A glutamate juts from one of the target's helices, a negative charge amid glutamines and greasy side chains, and our starting nanobody rests its CDR3 against it. The target is prefoldin subunit beta from Archaea, part of a chaperone that captures unfolded proteins.

Here is the target sequence: MDLNLTPYLQEKLKQAQTIQQQLESVISQRYQFDLKVKEISKTLEELGKLEEGSGVFKSVGSILIPVKDVNLLKKELEEEKETLEVRIRTLEKQQKMLEDKYKEIQEEFSKAYGKGQSG

And here is the starting nanobody: QVQLVESGGGLVQAGGSLRLSCAASGSILSFADVGWYRQAPGKQRELVAAIAWYGKTNYADSVKGRFTLSRDNAKNTVYLQMNSLKPEDTAVYYCNVRLARSYWGQGTQVTVSS

Co-folded model of the target and the binder:
Amino acid sequence: MDLNLTPYLQEKLKQAQTIQQQLESVISQRYQFDLKVKEISKTLEELGKLEEGSGVFKSVGSILIPVKDVNLLKKELEEEKETLEVRIRTLEKQQKMLEDKYKEIQEEFSKAYGKGQSG
Amino acid sequence: QVQLVESGGGLVQAGGSLRLSCAASGSILSFADVGWYRQAPGKQRELVAAIAWYGKTNYADSVKGRFTLSRDNAKNTVYLQMNSLKPEDTAVYYCNVRLARSYWGQGTQVTVSS
């Protein structure tokens, strides 16, 4: 950025850059939580298909451990999923707030450098 | 992670047209620098067209008047309309989205035959 920025716009540019970093972090966290929710959902779906008495194992590091109580496993997975969904909703609200602040700065720069329909 | 998926490349005769698309994961295009770069064999990657985060569009001199960059924020997709293609436009075209970091697509080959 090598244009004639006023001190005011220089400060706004730094704010925009900070918001971009925050948005990148929030988007990455939402993606990771969404992947985990999808994984848990698939696991619960497959557990719901199992006949009584089927062997169920969970991976702990490099070993498989038999699951003694499949109903408890289902409950724990459902609770983990619900917790992640709450966290995702919190991140969605945070993202919206960051986007609204960023839009204000975008409009200031658009007015300063985007007027005239240059693109 | 932000993921980018390019499409629309291919083989076309000189004078022809192609439209490249880049779909982004997440709702990120409205607050990023977004653009297309290209790289021919043995050459450095060069800017083709970009939209700054605040809306200004820039084109390489070699493509002005022939290429049009556009963005559909509702679909999280950026487009490059390439008209009047020349053999020298032959390259791998990369979508780029710049937030705090740069994200790149896998590239799509454009080949313009004489």

Residues are numbered sequentially along each chain, rather than by an antibody scheme. Nothing here is measured: the structures are computed, and every effect on binding reflects how a structure prediction model judges the interface.

That glutamate is the target's E24, met by the binder's A100, R101 and Y103. In CDR1, the binder's F31 lies against the target's L23, E99 and Y102. In CDR2, W53 and Y54 cover a largely hydrophobic stretch that includes the target's I105, F109 and Y113. We compare each variant with the reference, the best design so far.

## S30R in CDR1

S30R is predicted to be tolerated, scoring about level with the reference. The binder's serine hydrogen bonds to the target's Q106 through the backbone, and arginine preserves that bond. It adds a salt bridge to the target's E99, but also comes near the target's positive K103. Attraction and repulsion may cancel, and we keep serine.

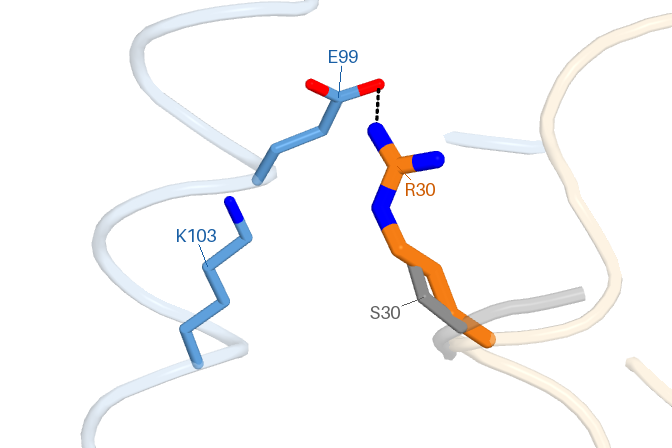
S30R is shown with the old side chain in gray, the new one in orange, and the target's E99 and K103 in blue. These views use one predicted model apiece and draw its polar contacts as dashes; only those that persist from model to model count as bonds in the text.

## F31L in CDR1

F31L scores far above the reference. Like phenylalanine, leucine nestles against the target's L23, E99 and Y102 and makes a backbone hydrogen bond to Y102, although a backbone bond to Q20 disappears. Elsewhere, the binder's K56 now meets the target's G114, and its A100 settles against E24.

The contacts do not fully explain so large a gain. Perhaps leucine, still hydrophobic but less bulky, lets the loops seat more comfortably. This variant becomes the reference.

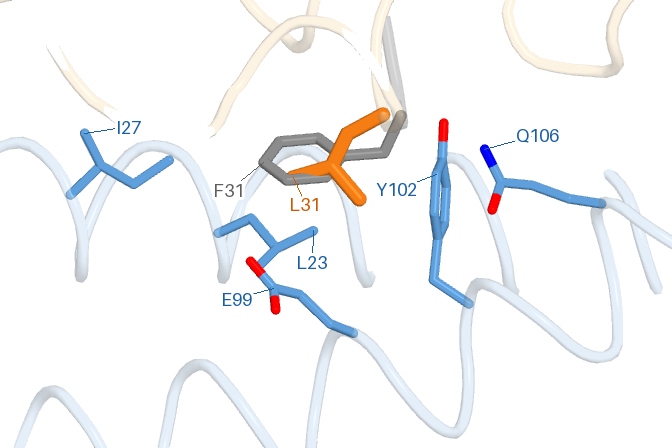
F31L is shown with the target's L23, I27, E99, Y102 and Q106.

## T57I in CDR2

With T57I, the score hardly moves. Threonine only grazes the target's tail at G116, Q117 and S118, and isoleucine makes no lasting contact. There seems to be little to lose here, and the reference stands.

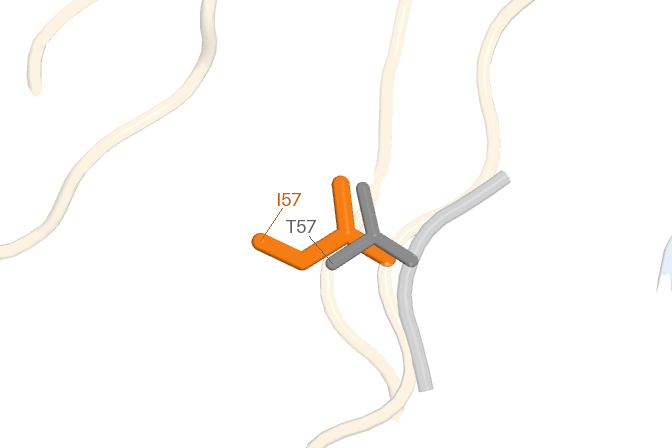
T57I is shown with no target residue near enough to draw.

## S27R in CDR1

S27R is predicted to be neutral. Serine brushes the target's E99, so you might imagine a salt bridge, but arginine finds no stable partner. The binder's K56 also lets go of the target's G114, at no apparent cost. We leave this change behind.

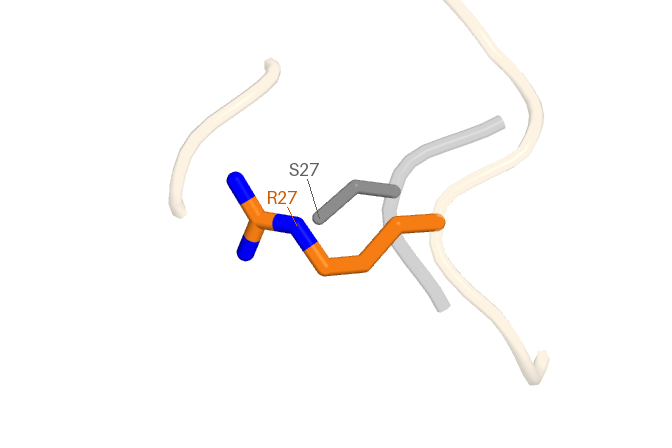
S27R is shown without target residues, since none lies close enough.

## L99G in CDR3

L99G is predicted to be severely damaging. The binder's leucine rests against the target's Q20, whereas glycine only skims Q20 and E24. The binder's R101 and Y103 also stop pressing against E24. Glycine removes a hydrophobic side chain and frees the backbone, so it probably both leaves a gap and loosens CDR3. Leucine stays.

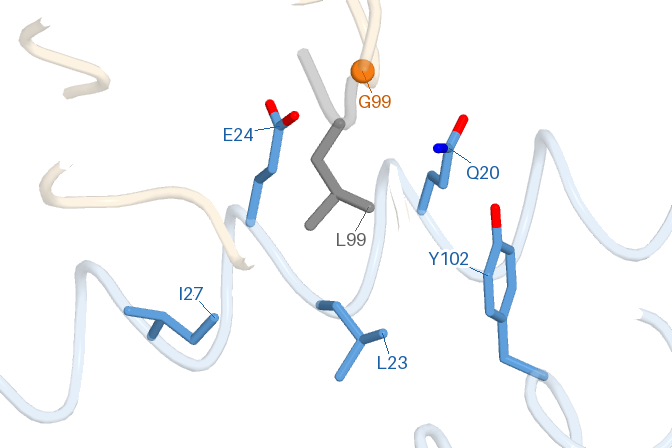
L99G is shown with the target's Q20, L23, E24, I27 and Y102.

## A100S in CDR3

A100S scores about the same as the reference. Serine does what alanine does, fitting against the target's Q21 and E24 with a backbone hydrogen bond to E24. Its hydroxyl adds no new bond, and the contact between the binder's K56 and the target's G114 drops away. Either small residue seems to fit, and we retain alanine.

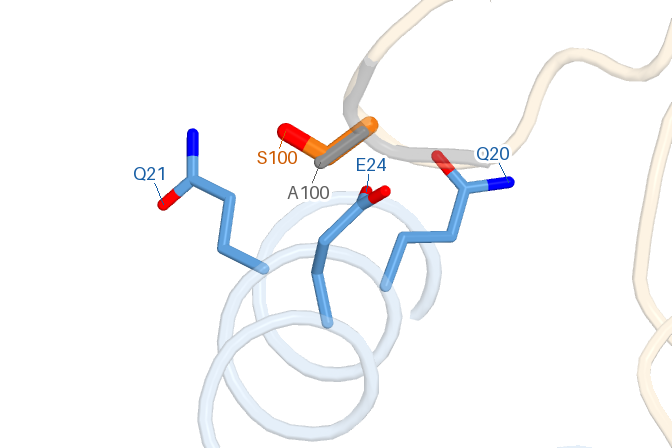
A100S is shown with the target's Q20, Q21 and E24.

## N58S in CDR2

The prediction for N58S is essentially no change. Asparagine makes glancing contact with the two ends of the target chain, at M1 and S118, and the shorter serine holds on to neither. Such contacts are probably worth little, and the reference remains as it is.

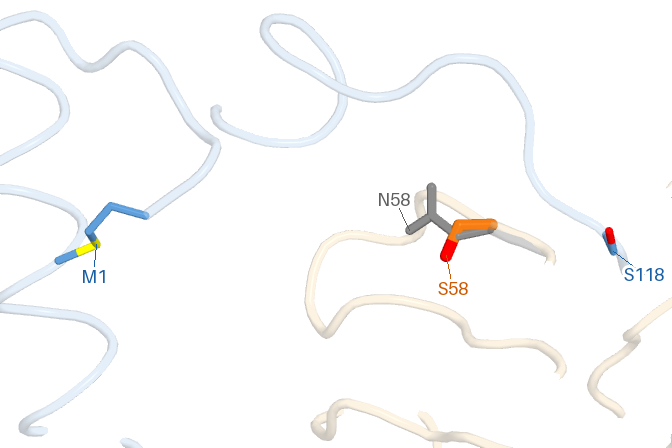
N58S is shown with the target's M1 and S118.

## S27T in CDR1

S27T is predicted to be advantageous, plainly outscoring the reference. The residue itself does little, trading a faint contact with the target's E99 for an equally faint one with I27. Look instead at its neighbors: the binder's S25 gains a hydrogen bond to the target's Y31, and its I28 leans on the target's I27. Meanwhile, the binder's Y103 stops lying against E24, though their hydrogen bond remains.

Threonine's branched side chain may shape CDR1 so that those neighbors reach the helix. The reference now carries F31L/S27T.

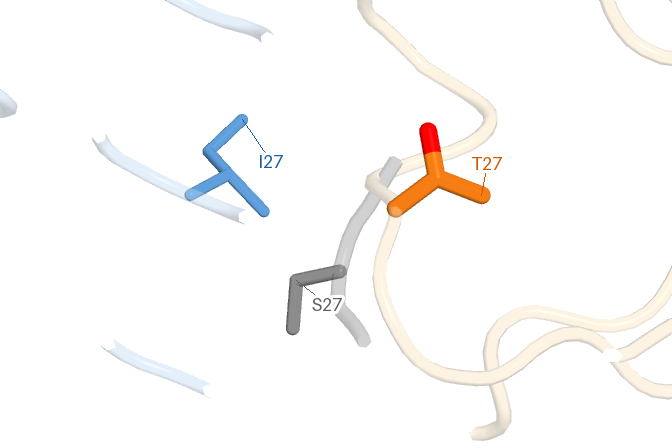
S27T is shown with the target's I27, the old binder overlaid on the new pose.

## G26D in CDR1

G26D scores below the reference. Glycine lightly touches the target's I27 and Y31, while aspartate presses on I27, putting a charge against a hydrophobic side chain. The binder's S25 loses both its hydrogen bond and its packing with the target's Y31.

New packing appears, from the binder's Q1 to Y31 and from its Y103 to E24, but apparently does not compensate. The loop may need glycine's small size or flexibility, so we keep it.

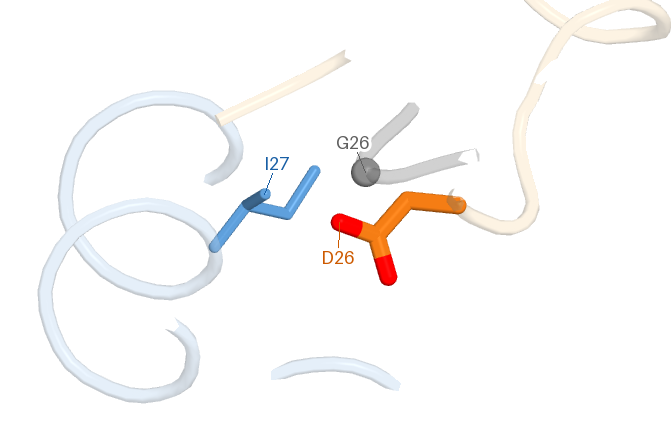
G26D is shown with the target's I27, the old binder superimposed on the new pose.

## T57H in CDR2

T57H leaves the score about where it was. Threonine skims the target's G116 and Q117, and histidine skims Q117 and S118. The ring finds no firm hold on this probably mobile tail, and we do not adopt it.

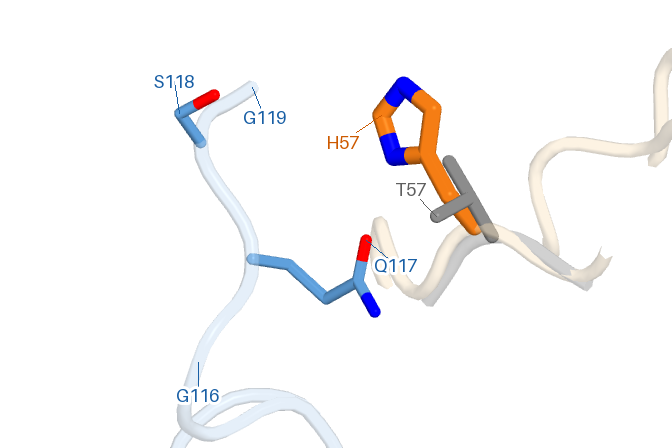
T57H is shown with the target's G116, Q117, S118 and G119.

## R101T in CDR3

R101T is predicted to be tolerated, with no real gain or loss. In this reference, arginine lies against the target's E24 and hydrogen bonds to it through the backbone. Threonine keeps the backbone bond and adds another hydrogen bond to E24, while the binder's Y103 loses its own. So a positive charge seems unnecessary here, even opposite a glutamate. Arginine remains in the reference.

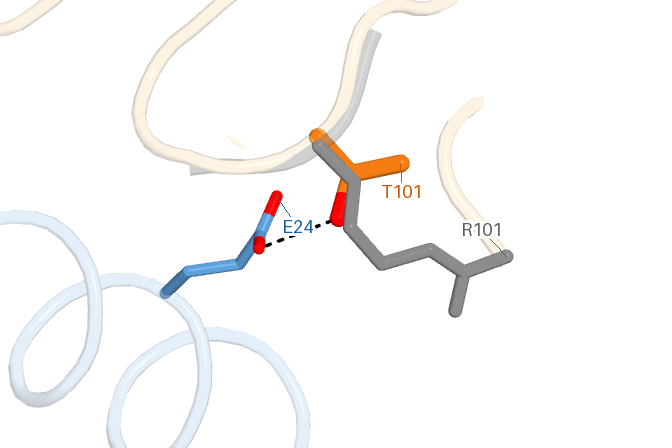
R101T is shown with the target's E24.

## Y103A in CDR3

Y103A scores on a par with the reference. The binder's tyrosine hydrogen bonds to the target's E24, and alanine makes no sustained contact. That bond appears dispensable, perhaps because A100 and R101 already hold the glutamate through the backbone. With nothing gained, we keep tyrosine.

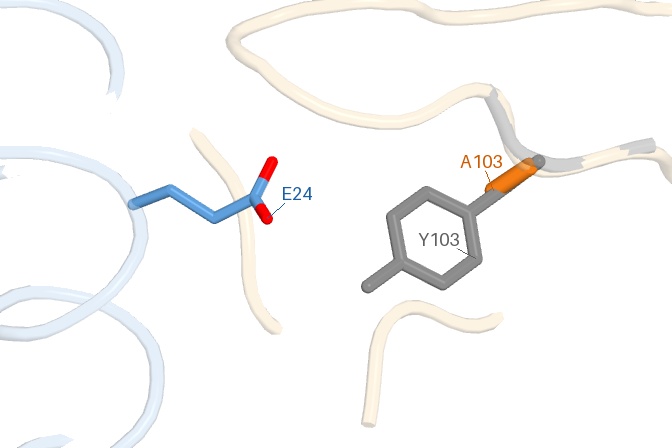
Y103A is shown with the target's E24.

## L31T in CDR1

L31T scores far below the reference. Threonine keeps leucine's packing and backbone hydrogen bond with the target's Y102, and even restores the backbone bond to Q20. But the binder's S25 leaves the target's Y31, and its L99 leaves the target's L23. Instead, the binder's I28 meets the target's E99, and its W53 meets L13.

This looks like a shift in pose. Threonine may be too short and polar for the spot, just as phenylalanine may be too bulky. We stay with leucine.

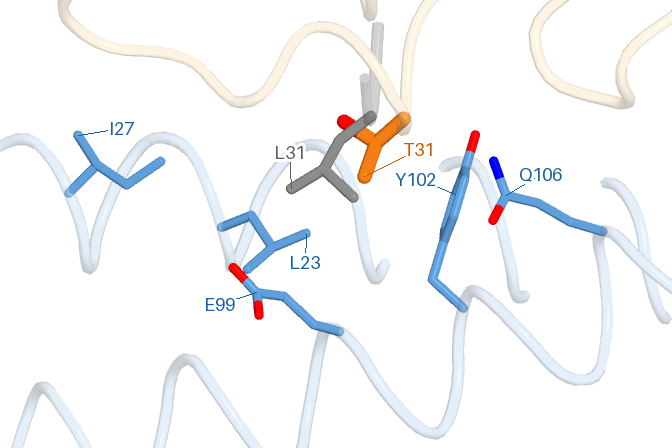
L31T is shown with the target's L23, I27, E99, Y102 and Q106.

## A100R in CDR3

A100R is predicted to be highly damaging. Arginine retains alanine's contacts with the target's Q21 and E24, backbone bond included, but forms no salt bridge. Elsewhere we see the same rearrangement as with L31T: the binder's S25 and L99 release the target's Y31 and L23, while its I28 and W53 pick up the target's E99 and L13.

Since serine is tolerated here, the likely trouble is a long, charged side chain nudging the binder out of place. Alanine stays.

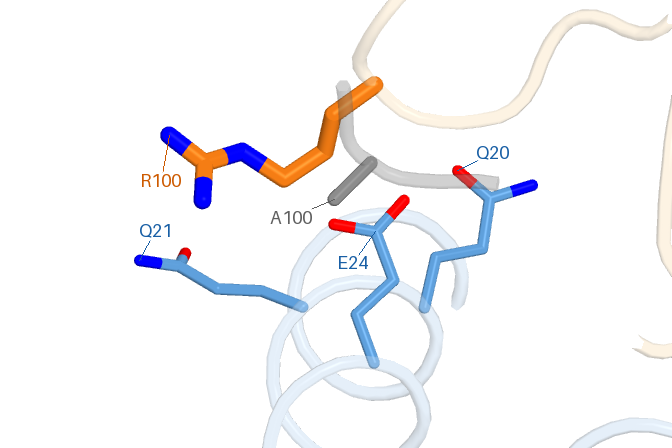
A100R is shown with the target's Q20, Q21 and E24.

## T57I with F31L/S27T

On the current reference, T57I is again predicted to be neutral. Threonine's fleeting contacts with the target's G116 and Q117 shrink to one with G116. The position seems indifferent to the side chains tried, and the change is not carried forward.

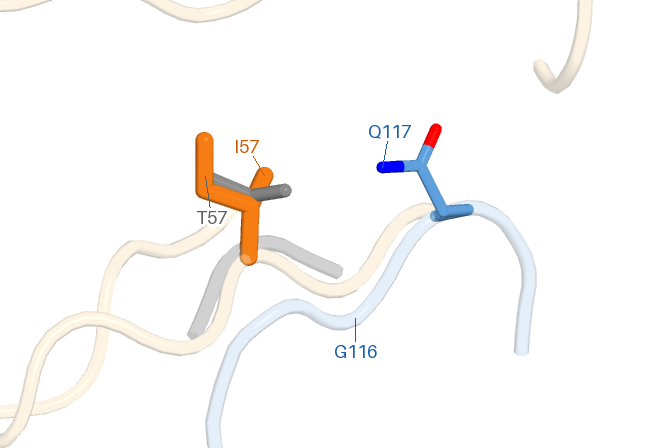
T57I is shown with the target's G116 and Q117.

## Y103V in CDR3

Y103V scores much like the reference. Valine cannot make tyrosine's hydrogen bond to the target's E24 and finds no other regular partner. As with alanine, the loss seems not to matter, and the reference holds.

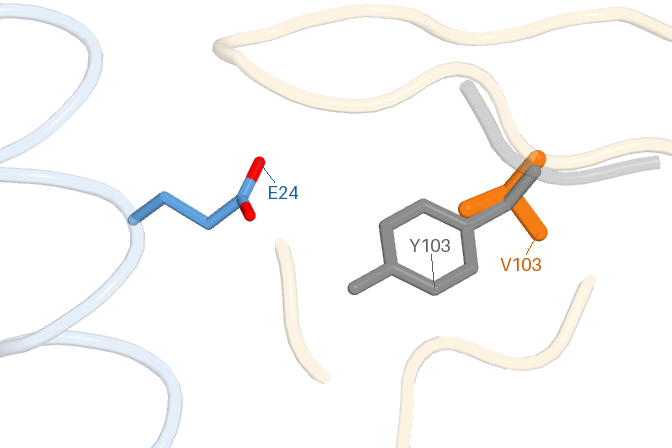
Y103V is shown with the target's E24.

## What this target wants

The best design overall carries S27T/F31L. It scores far above the start, and its predicted interface is moderately confident.

Here is its sequence: QVQLVESGGGLVQAGGSLRLSCAASGTILSLADVGWYRQAPGKQRELVAAIAWYGKTNYADSVKGRFTLSRDNAKNTVYLQMNSLKPEDTAVYYCNVRLARSYWGQGTQVTVSS

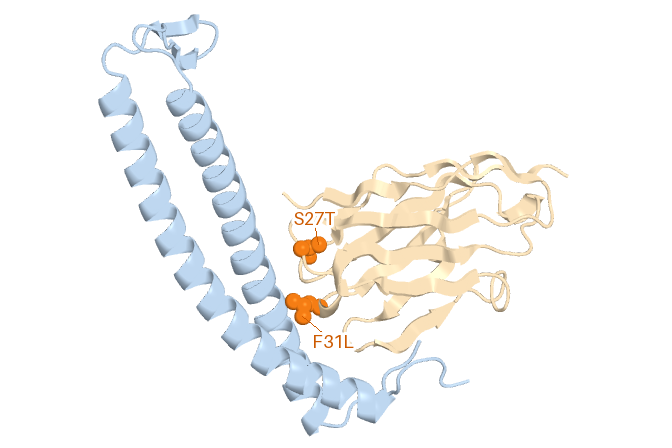
The final complex is shown with the target in pale blue, the binder in pale orange, and the S27T/F31L side chains as orange spheres.

The predictions favor a close fit along the helices. At binder position 31, against the target's Y102, they prefer leucine to phenylalanine or threonine. They also favor keeping the binder's L99 against the target's Q20, L23 and E24, and a small residue at position 100, whose backbone joins that of position 101 in holding E24.

In CDR1, they favor G26 and T27, with the binder's S25 bonded to the target's Y31. The binder's aromatic W53 and Y54 cover the patch around the target's F109, although no variant tests them. Binder positions 30, 57, 58 and 103, and the side chain at 101, accept the changes tried without predicted benefit.

What the predictions discourage is stripping the side chain from the binder's L99, placing aspartate against the target's I27, or putting arginine at position 100, however inviting the glutamate opposite may look.